Client: The target is a cupin type-2 domain-containing protein from Pseudomonadota: MHRKRDLGRLRAVCAVVASTTCLGAWAQMPASAPTASPPPLTPQIIDMGAMTATDIGPVMPDMGTLRTKGLVATASGTVGIQVGTVVKHTHAYSDEIQYVMSGTATVWLDHGPREVHAGDLIVIPRGTVHGTLVTSTDFKAMAIKLPPQRAGDTQKVP
The starting minibinder is: MAELTPSERERRKIIVDFLFGFDPINLYKEMKEEGMSTEDAMDVIQILTGAKNSVEAGRATLASLERDMNEVARLLRKNGIPV

Predicted complex (target, then binder):
């Protein structure tokens, strides 16, 4: 049986709240210098498919429900794992490439939404507005940043 | 922070209980089934998730939560969903 439980509850909450207009405050992060160089790589095999949300880490503050973990770092770029929904943002410094490992999501890519599934490669040049709304509980993606991010690289979009 | 009146505490509780009880994947699906545009449905989820994050961080005020819920209401009405 399918019901609109969550939408019905949302409508009820909205009906209780009086309409009020207030100016919103946006938090901005300043750009800063690059971080120290990572150590040299060692040979290894990483089973990203087996990593759980706990293995990946806590939800990042103010980015949605995104959990992310850096797995490989070099002077030329980084490879990490991501799960969860992330708000619309840009990267001012790094290009990003994502590979969808499992599940489904609706991604915002530049000017509009696109649905993605396992096997899709998502190319996100620096300056491109993007975000991810997971539509399955098993959504998981590899994320590559070229070059590595530096402070201030991630900038949220209103 | 200024103390809330009993009425204000109840409104905050209603909002917070919803934020910690809803399933974002299911809500998105339900909004799309009602004919909401993908952009507006994504915006609703983003607002609600941000509101929940702000409560978890201890930054949310009743005013900020009500502002968020009013914007959600606007998006629902824009898409023909009565509020």
């Amino acid at each position: 049986m399918h019901r609109k439980r969550d939408l019905g509850r949302l409508r009820a909450v909205c009906a209780v709240v009086a309409s009020t207009t207030c100016l919103g405050a946006w938090a901005q992060m300043p750009a800063s210098a690059p971080t120290a160089s990572p150590p040299p790589l060692t040979p290894q095999i990483i089973d990203m498919g087996a990593m759980t949300a706990t293995d990946i880490g806590p939800v990042m503050p103010d980015m949605g429900t995104l959990r992310t973990k850096g797995l490989v770092a070099t002077a030329s770029g980084t490879v990490g794992i991501q799960v969860g929904t992330v708000v619309k943002h840009t990267h001012a410094y790094s290009d990003e490439i994502q590979y969808v490992m499992s599940g489904t999501a609706t991604v915002w890519l530049d000017h509009g939404p696109r649905e993605v599934h396992a096997g899709d490669l998502i190319v996100i040049p620096r300056g491109t507005v993007h975000g991810t709304l997971v539509t399955s509980t098993d959504f998981k993606a590899m994320a590559i940043k070229l070059p590595p991010q530096r402070a201030g690289d991630t900038q949220k979009v209103p | 922070m200024a103390e809330l009146t009993p009425s204000e505490r109840e409104r905050r509780k209603i909002i917070v209980d919803f934020l910690f009880g809803f399933d974002p994947i299911n809500l998105y699906k339900e909004m799309k089934e009602e004919g909401m545009s993908t952009e507006d449905a994504m915006d609703v989820i983003q607002i609600l998730t941000g509101a929940k994050n702000s409560v978890e961080a201890g930054r949310a005020t009743l005013a900020s939560l009500e502002r968020d819920m009013n914007e959600v209401a606007r998006l629902l009405r824009k898409n023909g969903i009565p509020v």
Where do they meet?

Consultant: Binder helices 1, 2 and 4 gather around a target helix bearing L7, L10, V13 and V17. Binder helix 3 and part of helix 2 cover the target's strands around V87, W108 and L133. All structures and binding outcomes here are computed, not measured.

Client: What comes of Q to F at position 46 with N to Q at position 70?

Consultant: Predicted binding is stronger, and this mutant becomes the parent sequence, the basis for further swaps and comparisons. Binder Q46 touches target V87 and hydrogen-bonds to the K88 backbone; F46 gives up that bond but also reaches T85 and G131 through L133. Binder Q70 shifts from target A18 and S19 to V17 and T20. The ring's broader coverage plausibly helps, though either swap could contribute.

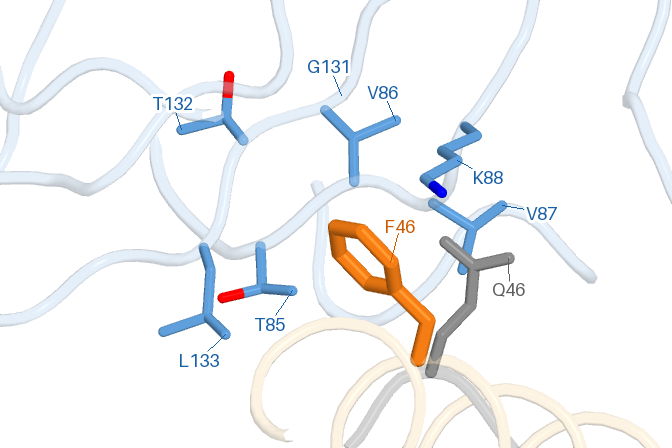
Q to F at position 46, old side chain gray and new orange, with target residues including V87, K88 and L133 in blue. In every panel, a dashed line is a polar contact in that particular model; the description keeps to bonds found in a majority of the models.

Client: And Q to G at position 70 with E to R at position 71?

Consultant: Predicted binding is essentially unchanged, so the parent sequence stays. Glycine loses the hydrogen bond to target T20, suggesting that bond matters little. Binder E71 has no steady partner, and arginine only grazes target P158.

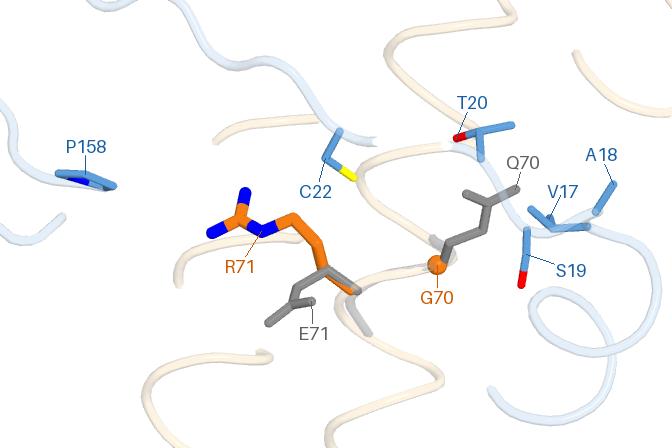
Q to G at position 70 and E to R at position 71, with target V17, T20 and P158.

Client: What about M to L at position 42 with E to V at position 66?

Consultant: The modelled interface deteriorates sharply. Leucine keeps target T106, W108 and L133 but loses methionine's reach to V107 and P113, while binder I25 loses much of its packing. Position 66 still meets target V17. A poorer fit at 42 seems likely, but the swaps are not separated.

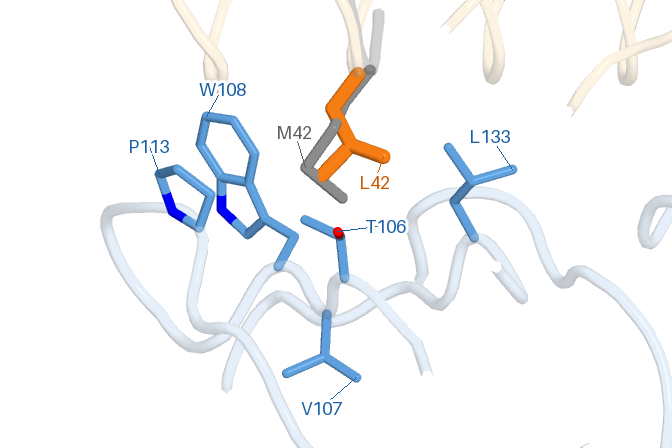
M to L at position 42, with target T106, V107, W108, P113 and L133.

Client: How about S to T at position 64 with M to F at position 69?

Consultant: The pair is predicted to be tolerated, without gain, and is not kept. Neither residue at 64 steadily engages the target. Binder F69 adds target L10 to methionine's partners, V13 and V17.

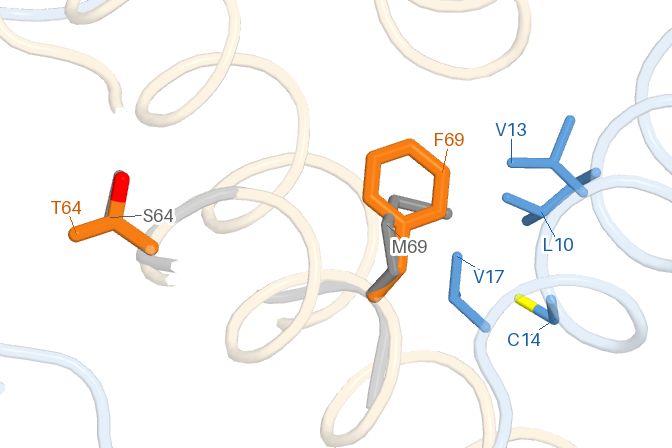
S to T at position 64 and M to F at position 69, with target L10, V13 and V17.

Client: And M to S at position 42 with E to F at position 66?

Consultant: Predicted binding is much weaker. Small, polar serine only skims the target patch around W108 and L133 that methionine covers. Binder F66 keeps target V17 and adds T20. Lost nonpolar packing at 42 is a reasonable inference, although this mutant also removes binder E66.

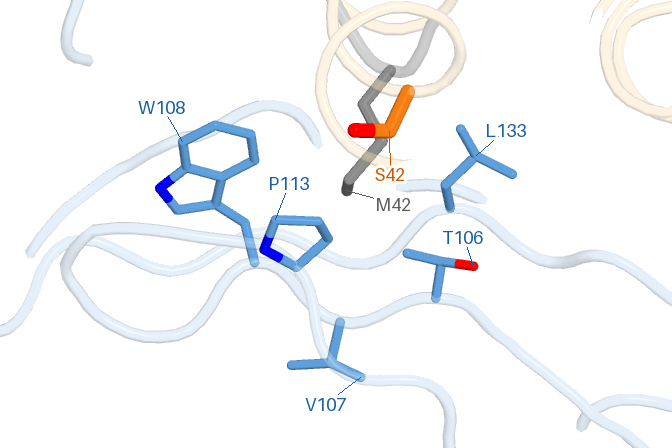
M to S at position 42, with target T106, W108, P113 and L133.

Client: What follows from F to Y at position 18 with E to D at position 34?

Consultant: The modelled interface holds about level, and neither swap is retained. Both rings lie against target R9, L10 and V13. The shorter acid at 34 still touches target L7 and moves its salt bridge from K4 to R5, perhaps an even trade.

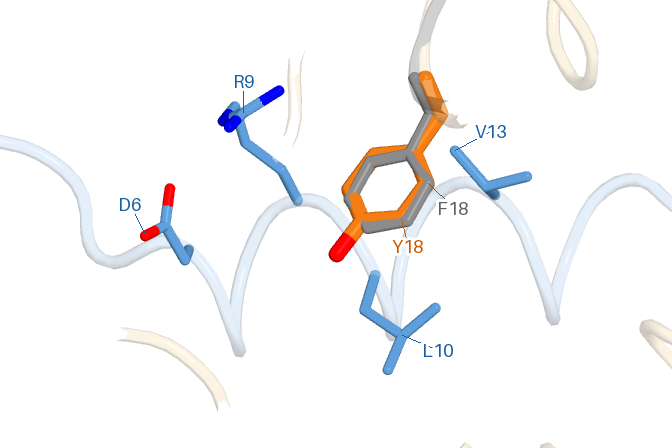
F to Y at position 18, with target R9, L10 and V13.

Client: What about F to Q at position 46 with Q to H at position 70?

Consultant: Predicted binding is reduced. Glutamine regains the bond to the target K88 backbone but gives up the ring's wider footprint, and histidine only brushes target V17 and T20. Since glycine at 70 is tolerated in another mutant, losing the ring is the likelier cause.

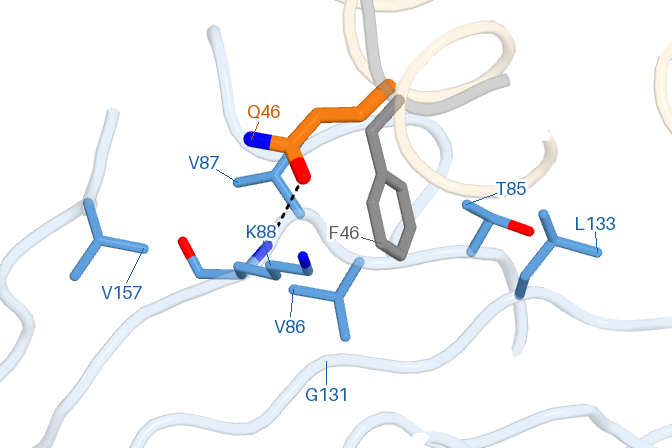
F to Q at position 46, with target V87, K88 and L133.

Client: What does M to F at position 69 do alone?

Consultant: It leaves predicted binding about unchanged and is not adopted. The ring again adds target L10 to V13 and V17; methionine may already cover this nonpolar face adequately.

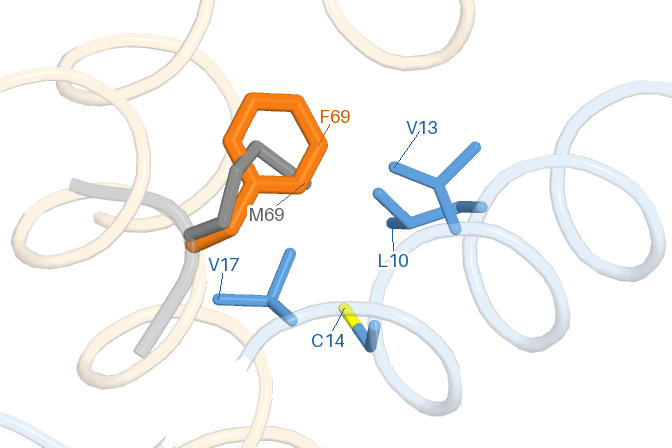
M to F at position 69, with target L10, V13, C14 and V17.

Client: And R to V at position 11 with L to F at position 27?

Consultant: This mutant is predicted to be tolerated but does not displace the parent sequence. Position 11 still rests on target V16, and 27 on target D6, L7 and L10. Nearby hydrogen bonds rearrange, with target D6 exchanging binder N26 for the binder D23 backbone.

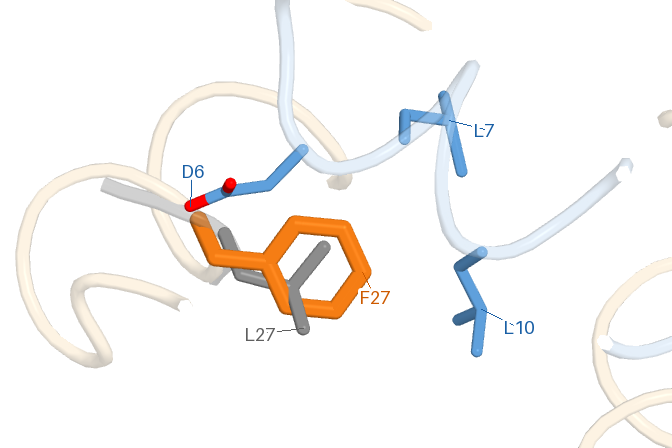
L to F at position 27, with target D6, L7 and L10.

Client: How does Q to N at position 70 fare with V to I at position 72?

Consultant: Predicted binding is much the same, so the parent sequence stands. Asparagine hydrogen-bonds to target S19 instead of T20, and the slightly larger isoleucine meets target L10 and C14, as valine does.

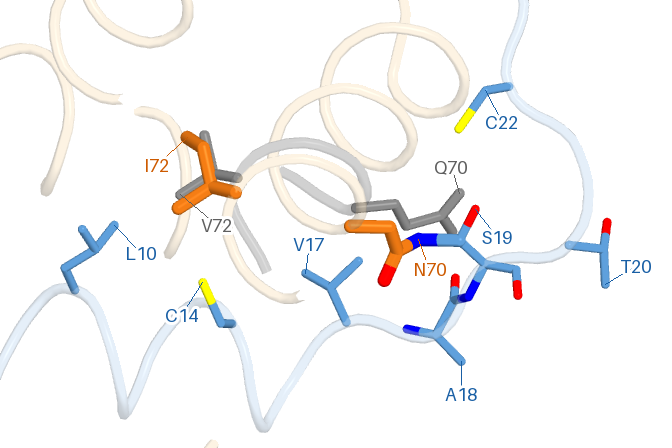
Q to N at position 70 and V to I at position 72, with target L10, C14, S19 and T20.

Client: What about R to E at position 11 with G to T at position 21?

Consultant: The modelled interface improves, and both swaps enter the parent sequence. Binder T21 hydrogen-bonds to target R9, which glycine hardly reaches. Binder E11 trades arginine's packing against target V16 for glancing contact with V16 through A18. The new bond may help, as may less positive charge near an arginine-rich target helix, but neither swap is isolated.

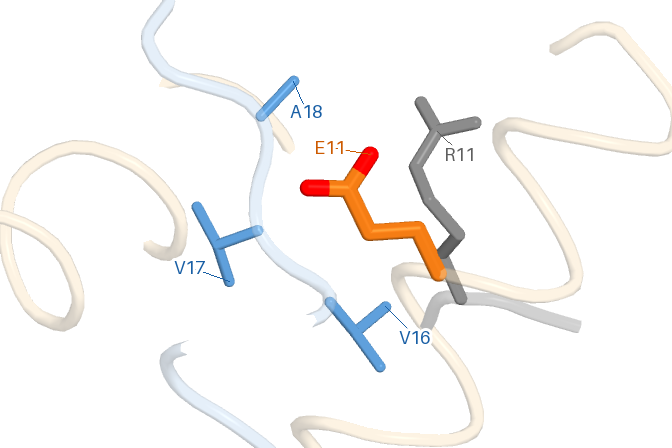
R to E at position 11, with target V16, V17 and A18.

Client: And M to F at position 69 in this parent sequence?

Consultant: Again predicted binding is effectively unchanged, and methionine stays. Phenylalanine reaches target L10 as well as V13 and V17, a reminder that extra contact need not bring a gain.

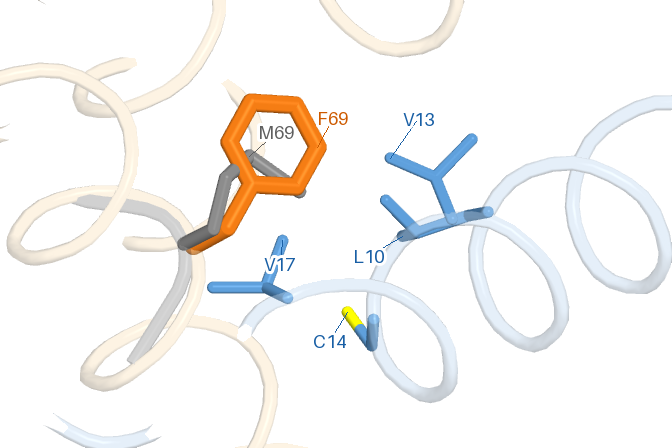
M to F at position 69, with target L10, V13 and V17.

Client: What happens with F to S at position 46?

Consultant: The swap is predicted to be severely damaging. The binder can no longer be placed reliably on the target, so serine's contacts are unknown. As a lone swap, it suggests that the ring's packing across target V87, K88 and L133 anchors the complex.

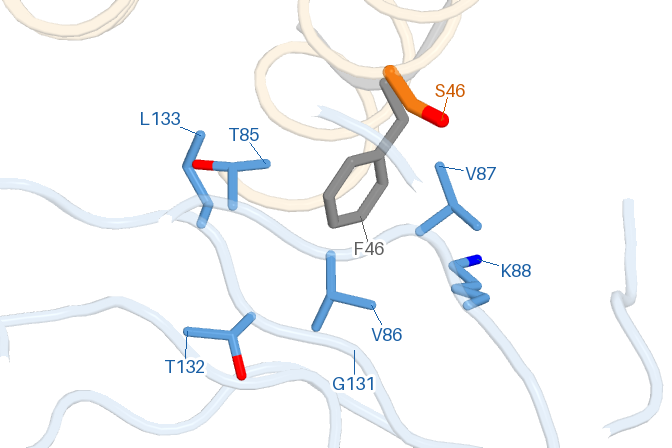
F to S at position 46, with target T85, V87, K88 and L133.

Client: And I to V at position 15 with Y to I at position 28?

Consultant: Predicted binding is greatly reduced. Binder I28 keeps target L133 but loses tyrosine's hydrogen bond to T106 and its contact with T135. Position 15 shifts from target V17 to V13. Either loss could matter, and a new salt bridge from binder K32 to target E115 does not compensate.

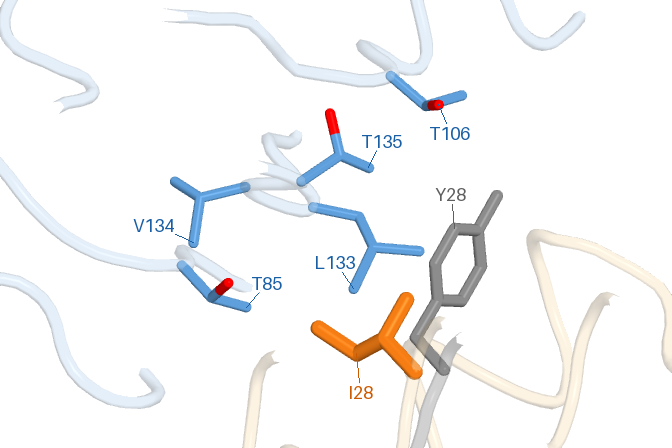
Y to I at position 28, with target T106, L133 and T135.

Client: How about F to M at position 18 with P to W at position 82?

Consultant: The modelled interface deteriorates. Methionine holds target L10 and V13 but loses R9. Tryptophan preserves the backbone hydrogen bond to target R11 without proline's packing there. Both swaps shed contact with an arginine, and either may be responsible.

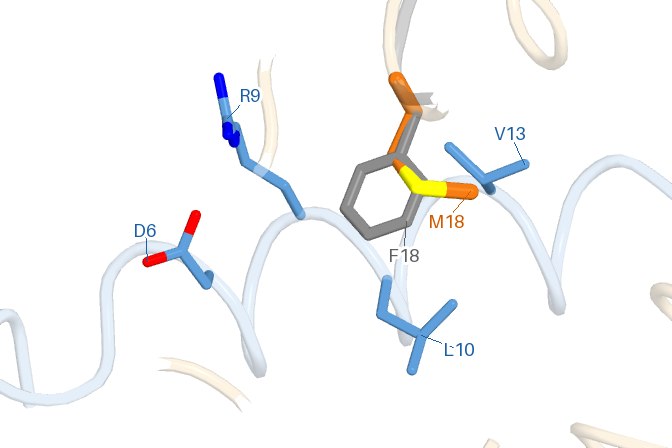
F to M at position 18, with target R9, L10 and V13.

Client: What does T to V at position 49 do?

Consultant: It is predicted to be advantageous and joins the parent sequence. Both residues sit against target G64, and binder N53 gains a hydrogen bond to the target M63 backbone, while binder D23 loses its bond to target D6. Valine replaces a hydroxyl with a methyl in much the same shape, which may avoid burying a polar group against this loop.

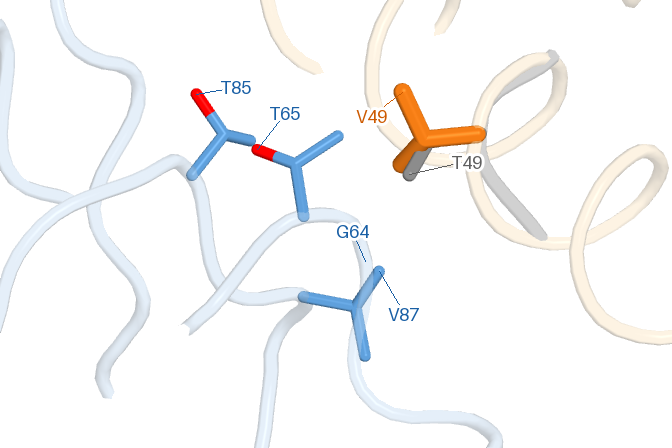
T to V at position 49, with target G64, T65, T85 and V87.

Client: And L to Q at position 48?

Consultant: Predicted binding is weaker, so leucine remains. Both side chains touch target L10, so the contacts alone do not explain it. A polar amide probably suits that hydrocarbon neighbour less well.

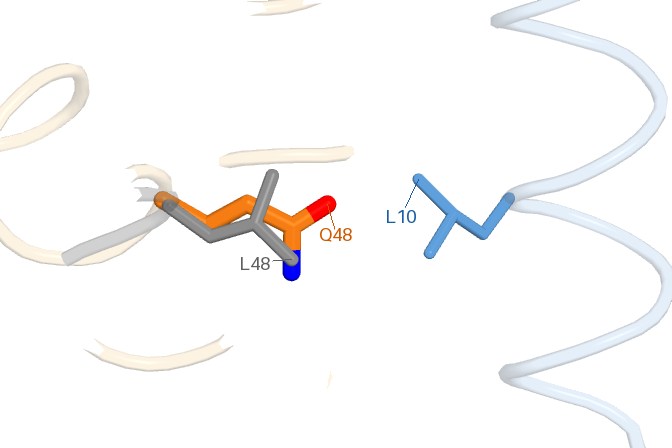
L to Q at position 48, with target L10.

Client: Which design comes out best overall?

Consultant: The one combining R to E at position 11, G to T at position 21, Q to F at position 46, T to V at position 49 and N to Q at position 70. Its predicted binding is much stronger than the starting design's, and its interface is modelled with confidence: MAELTPSEREERKIIVDFLFTFDPINLYKEMKEEGMSTEDAMDVIFILVGAKNSVEAGRATLASLERDMQEVARLLRKNGIPV

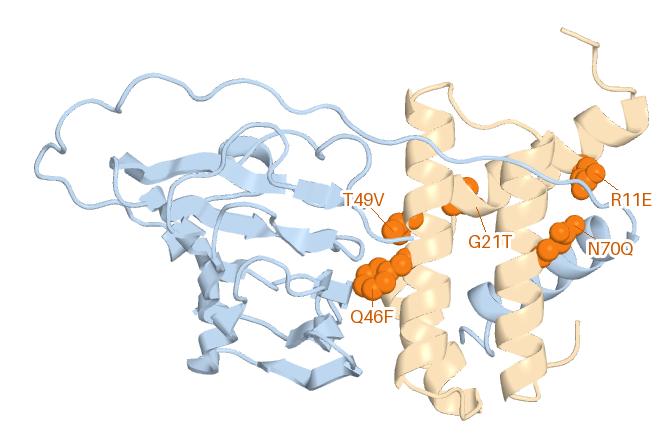
The whole final complex, target pale blue and binder pale orange, with side chains that differ from the start as orange spheres.

Client: So what does this target want from a binder?

Consultant: The predictions favor broad nonpolar coverage of its strands, most clearly by phenylalanine at binder position 46. They also favor valine at 49 against target G64 and leucine at 48 against target L10. Paired swaps suggest, less firmly, a long, flexible methionine at 42, tyrosine at 28 bonding to target T106, an aromatic ring at 18, and threonine at 21 bonding to target R9, accompanied by glutamate at 11.

Binder positions 27, 34, 64 and 69 through 72 appear more permissive, and extra bulk there brings no evident predicted gain. Binder I15, E66 and P82 are safest retained, since their roles remain unresolved. Above all, the predictions favor keeping polar side chains away from 46, 48 and 49, and avoiding shorter replacements at 28 and 42.